# An antibody Fv against a protein adenylyltransferase

The target is a protein adenylyltransferase, or one domain of it: MATEDISTRLAQLKPKLEQEYPISELGIFGSYARGEQQPDSDLDILVAFDKPVTLFDLVRLENELTEELGIEVDLVTKDSLKPRVESRVRDDLVML

The starting binder is an antibody Fv: VH: QVQLQQSGAEVKKPGESLKISCKGSGYDFTDYDTGWVRQMPGKGLEWMGIIDNEESEIRYSPSFQGQVTISADKSISTAYMQWSSLKASDTAMYYCARHNIYIDEDPDVDYTFAFDIWGQGTMVTVSS VL: DIQMTQSPSTLSASVGDRVTITCRASQSIYSNLAWYQQKPGKAPKLLIYQYDKLQSGVPSRFSGSESGTEFTLTISSLQPDDFATYYCQQVKSLPFTFGQGTKLEIK

Predicted structure:
Amino acid sequence: MATEDISTRLAQLKPKLEQEYPISELGIFGSYARGEQQPDSDLDILVAFDKPVTLFDLVRLENELTEELGIEVDLVTKDSLKPRVESRVRDDLVML
Amino acid sequence: QVQLQQSGAEVKKPGESLKISCKGSGYDFTDYDTGWVRQMPGKGLEWMGIIDNEESEIRYSPSFQGQVTISADKSISTAYMQWSSLKASDTAMYYCARHNIYIDEDPDVDYTFAFDIWGQGTMVTVSS
Amino acid sequence: DIQMTQSPSTLSASVGDRVTITCRASQSIYSNLAWYQQKPGKAPKLLIYQYDKLQSGVPSRFSGSESGTEFTLTISSLQPDDFATYYCQQVKSLPFTFGQGTKLEIK
């Protein structure tokens, strides 16, 4: 699946997700962002929130994205990143 | 003072049921999750599952799915683990622990995403 | 499931030594790693979260670092109170798996 196709589908989902979750940032990184994905590659999605969410909200969001996109989603929160780790993610990042 | 107080040690026979408790105090119980960890005698730590104390939503480790039941009663700030039919292999120390549940971009809030407070443990011995 | 492989299983050291314990994740966990200390007969105690942040009350001789999927706990000058078993835990994806543990013993 091409990166532009995934970006388009995720952008189409974003309004629905924003009604369900306090999402402030949503982006694609990793192999899908670079166009280097293999058939068994996870789709790496960066998410940030502007209000508190729970661990269980993250599990539900990850599962919902996996179902809607038909690809295993690896949901990564901005809060789990530190400047050193974040720079590696930011190199690939495609914001929506 | 923030703490988790677990129920006392149990000596049981195979086939018996058991429910152990973990009472949180000194914090708003519903603002956190409660996780459970098994430690078999002389062995390492095993993550068993976690419960949302507010909504009672649960996630189990695949190794423990269907083996135990986790629950919580937020009105008394208490989480539980129960077995319907104990086995000798259930002999272990069982810990509850508090897990931070908030993910927040507020720079004034630093959430410790880990088990930051642990109960003292409940030893469960299952023997004939 | 994300496997956490901890090494060594046992480490013998003397008071004053610098010691390191490593933990490798089977896939990327970013900053989502915690370290715990457990003494015999006691509950585990959180030492470090987000791989390098010290929990309140933990001595500054403890530190953590990261290189990709490999994480290191360092004790810069070992004290008598530090002889214990140490566990890493990933908190990226459920189930939040632990490493096998490293027993730090007096030489």

Binder residues are marked HC (heavy chain) or LC (light chain) and numbered sequentially along each chain; unmarked residues are the target's. The heavy chain meets a helix bearing Leu55, Phe56 and Arg60, while the light chain covers Phe29, strand residues Asp74 to Val76, and Ser80 to Lys82. All structures and effects on binding described here are computed, not measured.

## The heavy-chain loops and the light-chain aromatics

In round 1, the HC D52L/I103L variant is predicted to lose affinity. HC Leu52 lies against Phe56 as the aspartate did, and position 103 only grazes the target with either isomer. HC Asp33 loses its Phe56 contact, so extra hydrophobicity nearby seems to bring no better packing.

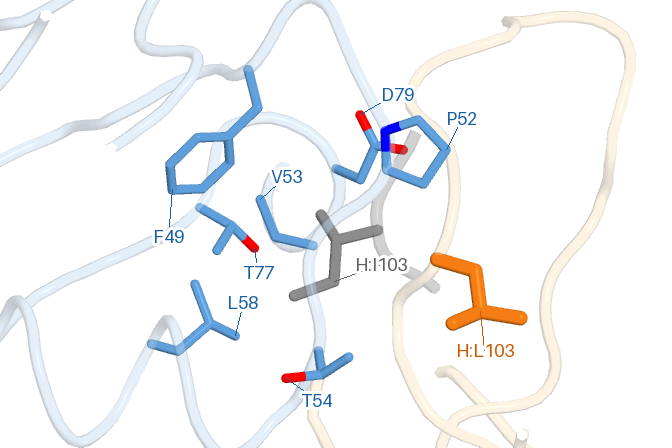
HC I103L near target Pro52, Val53 and Thr54, with the old side chain gray, the new one orange and target residues blue. Each close-up shows one of several predicted models, with close polar atoms joined by dashes; the description keeps to bonds found in a majority of the models.

Round 2's LC Y30S/L94Y variant, modelled with the target, is seemingly a much weaker binder. LC Tyr30 covered a hydrophobic patch of Phe29, Val76, Leu81 and Val85, where serine makes no lasting contact. LC Tyr94 settles against Leu55, but the pose shifts, breaking the light chain's hydrogen bonds to Ser80 and salt bridge to Lys82.

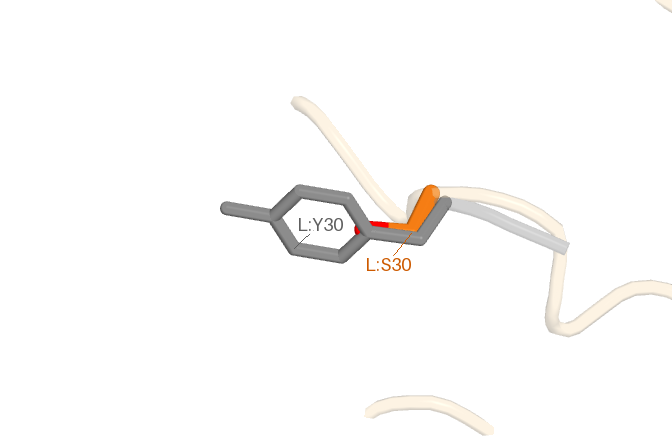
LC Y30S, with the old binder laid onto the new pose and no target residue close enough to draw.

It would seem from round 3 that HC D104E/LC Y30I leaves predicted affinity far lower. HC Glu104 stays peripheral, and LC Ile30 reaches only Ser80 and Leu81. Isoleucine is hydrophobic, but probably too short to span the tyrosine's patch.

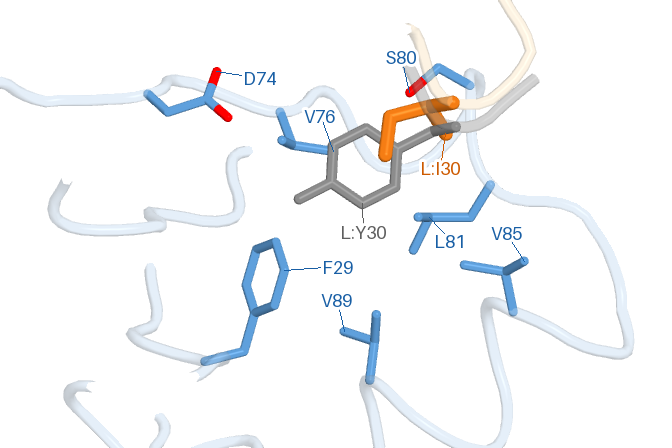
LC Y30I among target Phe29, Val76, Ser80 and Leu81.

When round 4 introduces LC Y51H/K53W into the current lead, still the starting design, predicted binding declines. LC His51 rests on Lys82 as tyrosine did, and LC Trp53 merely brushes it, like the lysine before. These contacts do not explain the loss.

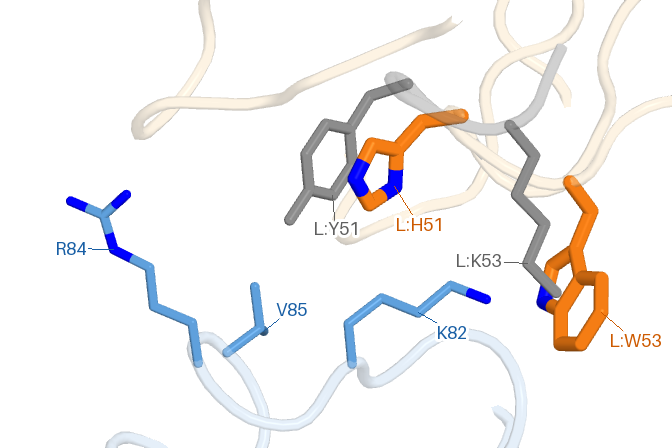
LC Y51H/K53W beside target Lys82, Arg84 and Val85.

## Around Leu55 and Phe56

Round 5's HC I50L/I51D variant loses much of its predicted affinity. HC Ile50 had packed against Leu55 and Phe56, but the complex can no longer be placed reliably. Position 51 usually points into the antibody's core, so a charge there may disturb CDR-H2.

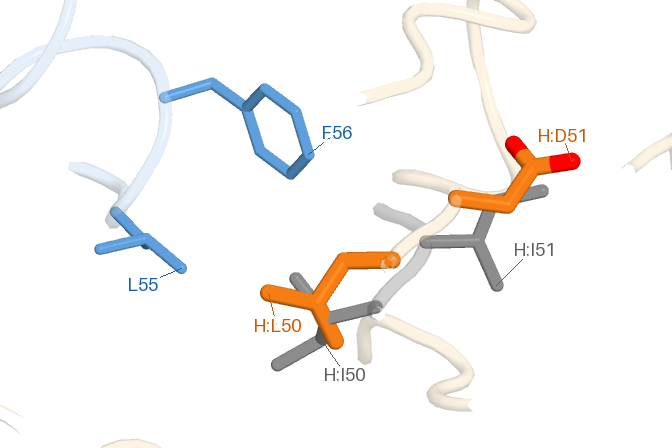
HC I50L/I51D with target Leu55 and Phe56.

In round 6, LC Y30T/F96K is modelled as a far weaker binder. No dependable pose emerges. Two aromatic contacts go at once, LC Tyr30 on its patch and LC Phe96 on Leu55, and neither a small polar residue nor a charge is an obvious substitute.

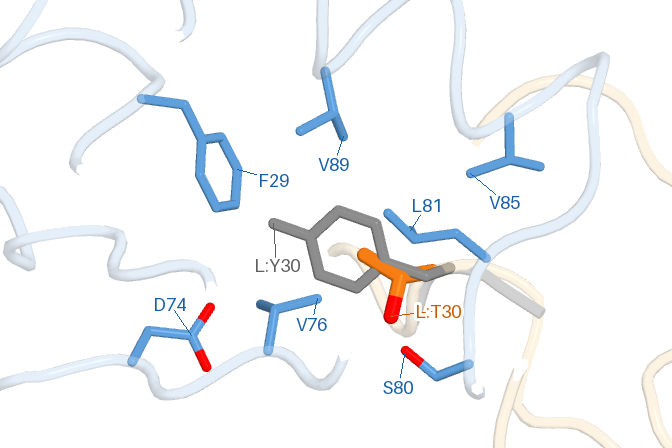
LC Y30T laid onto the earlier design's pose, near target Phe29, Val76 and Leu81.

## CDR-H3 and the surface from Phe49 to Asp79

Round 7's HC V109A/T112H appears to leave predicted affinity higher, and this variant becomes the current lead. Neither position holds a steady target contact before or after. Elsewhere, HC Asp33 gains a hydrogen bond to the Leu55 backbone, and HC Asp104 pairs backbone to backbone with Phe49. The effect is presumably indirect, through the shape of CDR-H3.

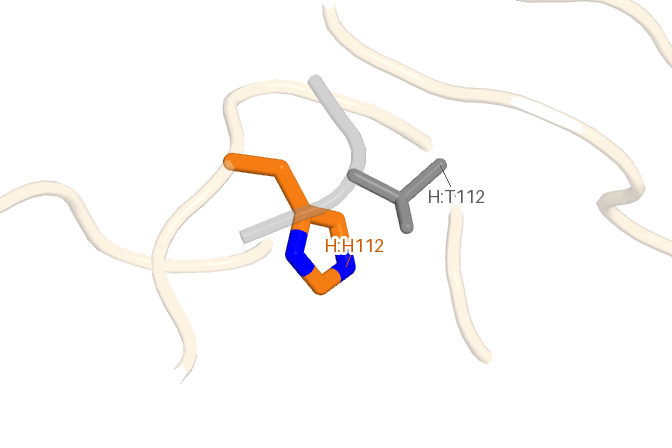
HC T112H, with no target residue close enough to draw.

When HC I50G/Y102L enters the current lead in round 8, predicted binding holds about steady, and the lead stays. Glycine gives up packing on Leu55 and Phe56. HC Leu102 loses the tyrosine's contact with Phe49 and hydrogen bonds to Thr77 and Asp79, but keeps its backbone bond to Val53. New contacts between HC Asp33 and Thr54 may compensate.

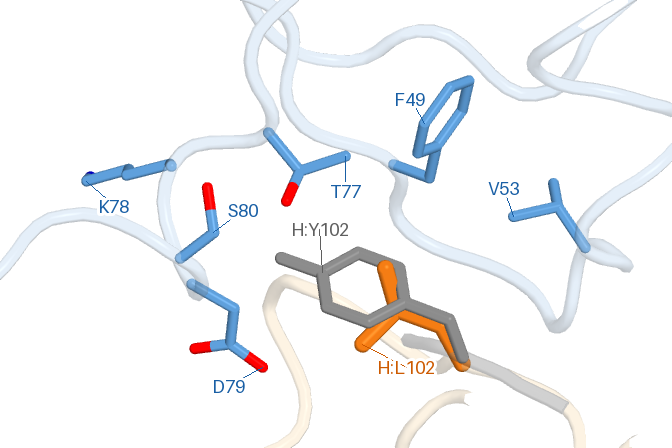
HC Y102L near target Phe49, Val53, Thr77 and Asp79.

Round 9's HC I103Y/D104L variant roughly keeps its predicted affinity and is not adopted. HC Tyr103 takes over much of HC Tyr102's role, packing on Phe49, Val53, Thr77 and Asp79. HC Leu104 moves onto Lys51 and Pro52, where HC Ile103 lay, and HC Glu105 inherits the backbone bond to Phe49. The loop seems to slide by one residue, making similar contacts with different side chains.

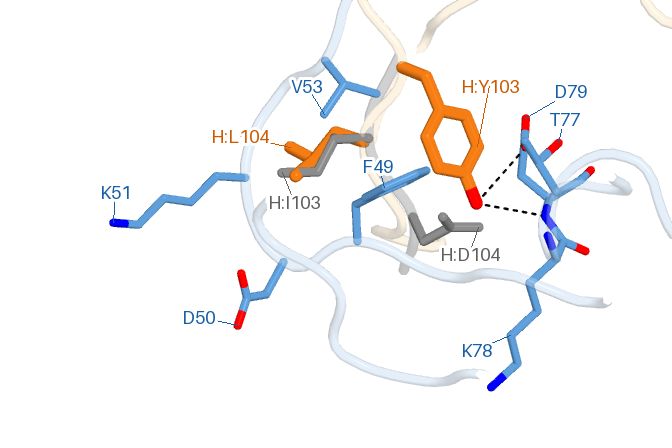
HC I103Y/D104L near target Phe49, Lys51, Val53 and Asp79.

## CDR-L1 at Ser80

Round 10's HC D52L/LC S31Q variant is seemingly a much weaker binder in the model. Its placement is uncertain. In the current lead, HC Asp52 forms a salt bridge with Arg60, which leucine cannot. LC Ser31 hydrogen bonds to the Ser80 backbone, a close approach that may not accommodate the longer glutamine.

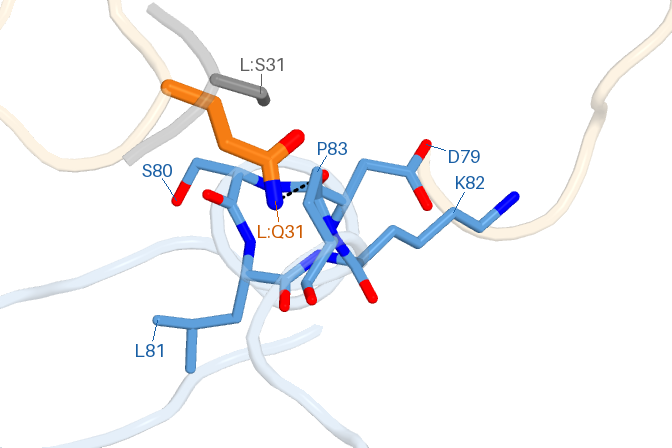
LC S31Q beside target Ser80, Leu81 and Lys82.

In round 11, HC I101Q/LC S31T would seem to raise predicted affinity, and both replacements join the current lead. LC Thr31 preserves the hydrogen bonds to Ser80 and, with its extra methyl group, also packs on Leu81 and Lys82. HC Gln101 leaves Pro52, which HC Tyr102 now covers along with Thr54. The threonine is an attractive explanation, but the two effects cannot be separated.

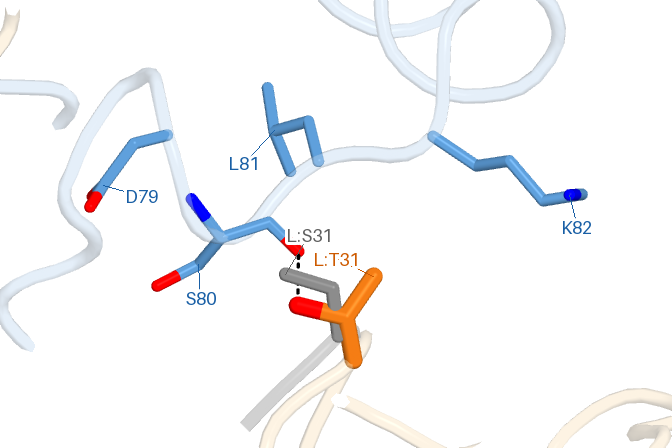
LC S31T beside target Ser80, Leu81 and Lys82.

## The helix face and its flanks

When round 12 adds HC D33W/E105M to the current lead, predicted binding falls sharply. HC Trp33 packs on Leu55 and Phe56, which aspartate only skimmed. HC Met105 removes a like charge near Asp79, but also a hydrogen bond to its backbone, and the LC Asp52 salt bridge to Lys82 disappears. The added bulk may cost polar contacts elsewhere.

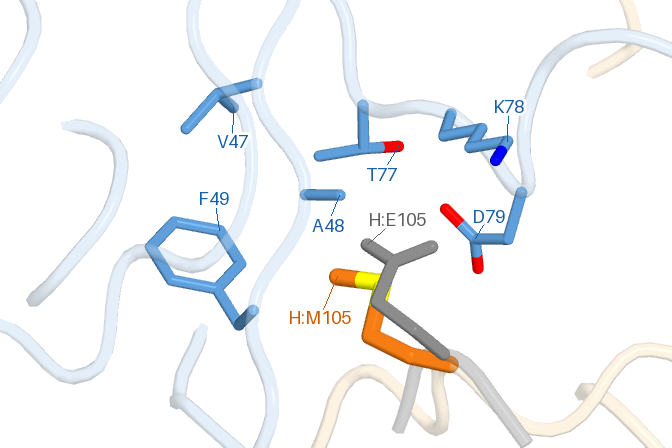
HC E105M near target Ala48, Phe49, Thr77 and Asp79.

The HC D52L/LC F96M variant of round 13 suffers a large predicted loss of affinity. HC Leu52 still meets Phe56 and LC Met96 still meets Leu55, although HC Ile103 loses its packing on Val53. Such similar contacts hardly explain the size of the drop.

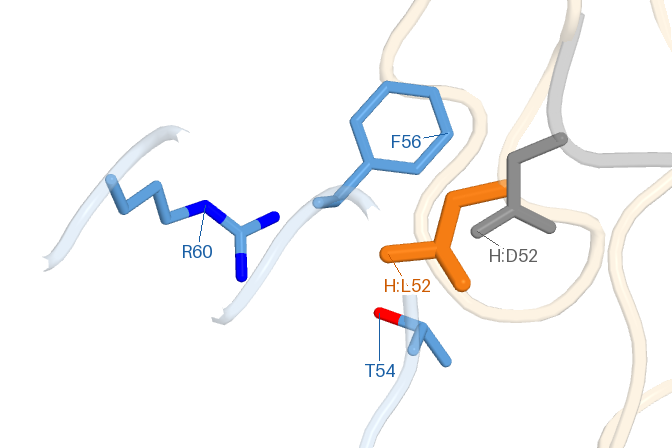
HC D52L near target Thr54, Phe56 and Arg60.

Modelled with the target, round 14's HC D33S/F113Y is seemingly no different as a binder, so the lead stands. HC Ser33 remains marginal. HC Tyr113 exchanges packing on Leu55 and Leu58 for a hydrogen bond to Asp79, and LC Tyr51 and LC Asp52 pick up Arg84. Polar gains apparently offset the lost packing.

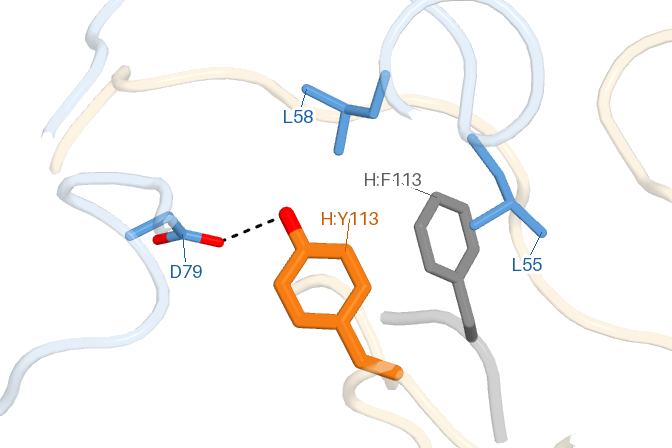
HC F113Y with target Leu55, Leu58 and Asp79.

Round 15's HC Y102F/LC Y30K appears to leave predicted affinity far lower. HC Phe102 keeps Pro52 and Thr54 but loses Val53. LC Lys30 abandons the hydrophobic patch for a salt bridge with Asp74, and the pose shifts. An ion pair seems a poor exchange for the aromatic ring.

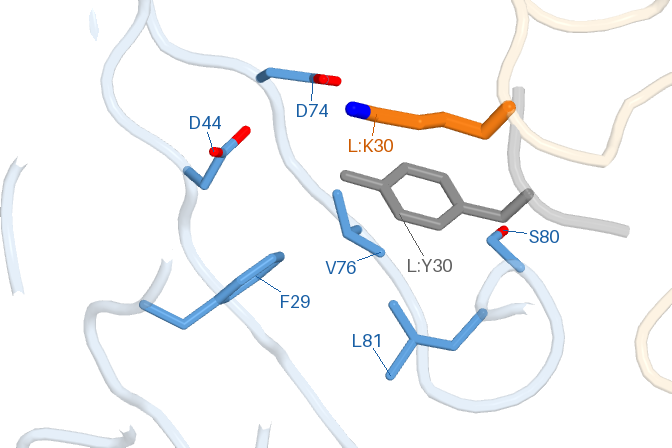
LC Y30K near target Phe29, Asp74, Val76 and Leu81.

## The interface as a whole

The best design is the round 11 lead, carrying HC I101Q/V109A/T112H and LC S31T. Its interface is confidently modelled, and it is predicted to bind far better than the start.

Final sequence: VH: QVQLQQSGAEVKKPGESLKISCKGSGYDFTDYDTGWVRQMPGKGLEWMGIIDNEESEIRYSPSFQGQVTISADKSISTAYMQWSSLKASDTAMYYCARHNQYIDEDPDADYHFAFDIWGQGTMVTVSS VL: DIQMTQSPSTLSASVGDRVTITCRASQSIYTNLAWYQQKPGKAPKLLIYQYDKLQSGVPSRFSGSESGTEFTLTISSLQPDDFATYYCQQVKSLPFTFGQGTKLEIK

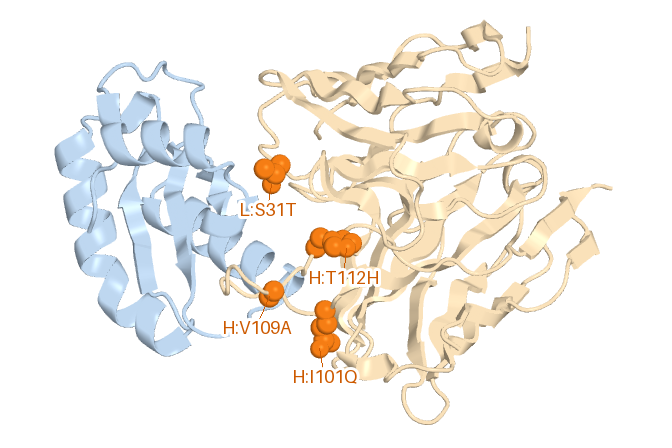
The final complex, with the target pale blue, the binder pale orange and side chains that differ from the start as orange spheres.

The predictions favor tyrosine at LC 30, covering Phe29, Val76 and Leu81. Variants with serine, isoleucine, threonine or lysine there all fare far worse, though each carries a second replacement. Next door, LC 31 appears to suit a small hydroxyl residue that hydrogen bonds to Ser80. LC Asp52 and LC Lys92 flank this region with salt bridges to Lys82 and Asp74.

On the helix, the favored design sets LC Phe96 against Leu55, surrounds Phe56 with CDR-H2, and pairs HC Glu57 with Arg60. CDR-H3 lies along Phe49 to Thr54 with a backbone hydrogen bond to Val53, and tolerates some exchange of side chains at HC 102 to 104 and 113. Its non-contacting positions, HC 109 and 112, deserve attention too.

The predictions argue against leucine at HC 52, present in three losing variants, and, more tentatively, against a charge at HC 51 or LC 96 or great bulk at HC 33. A more hydrophobic side chain is not by itself expected to strengthen binding to this target.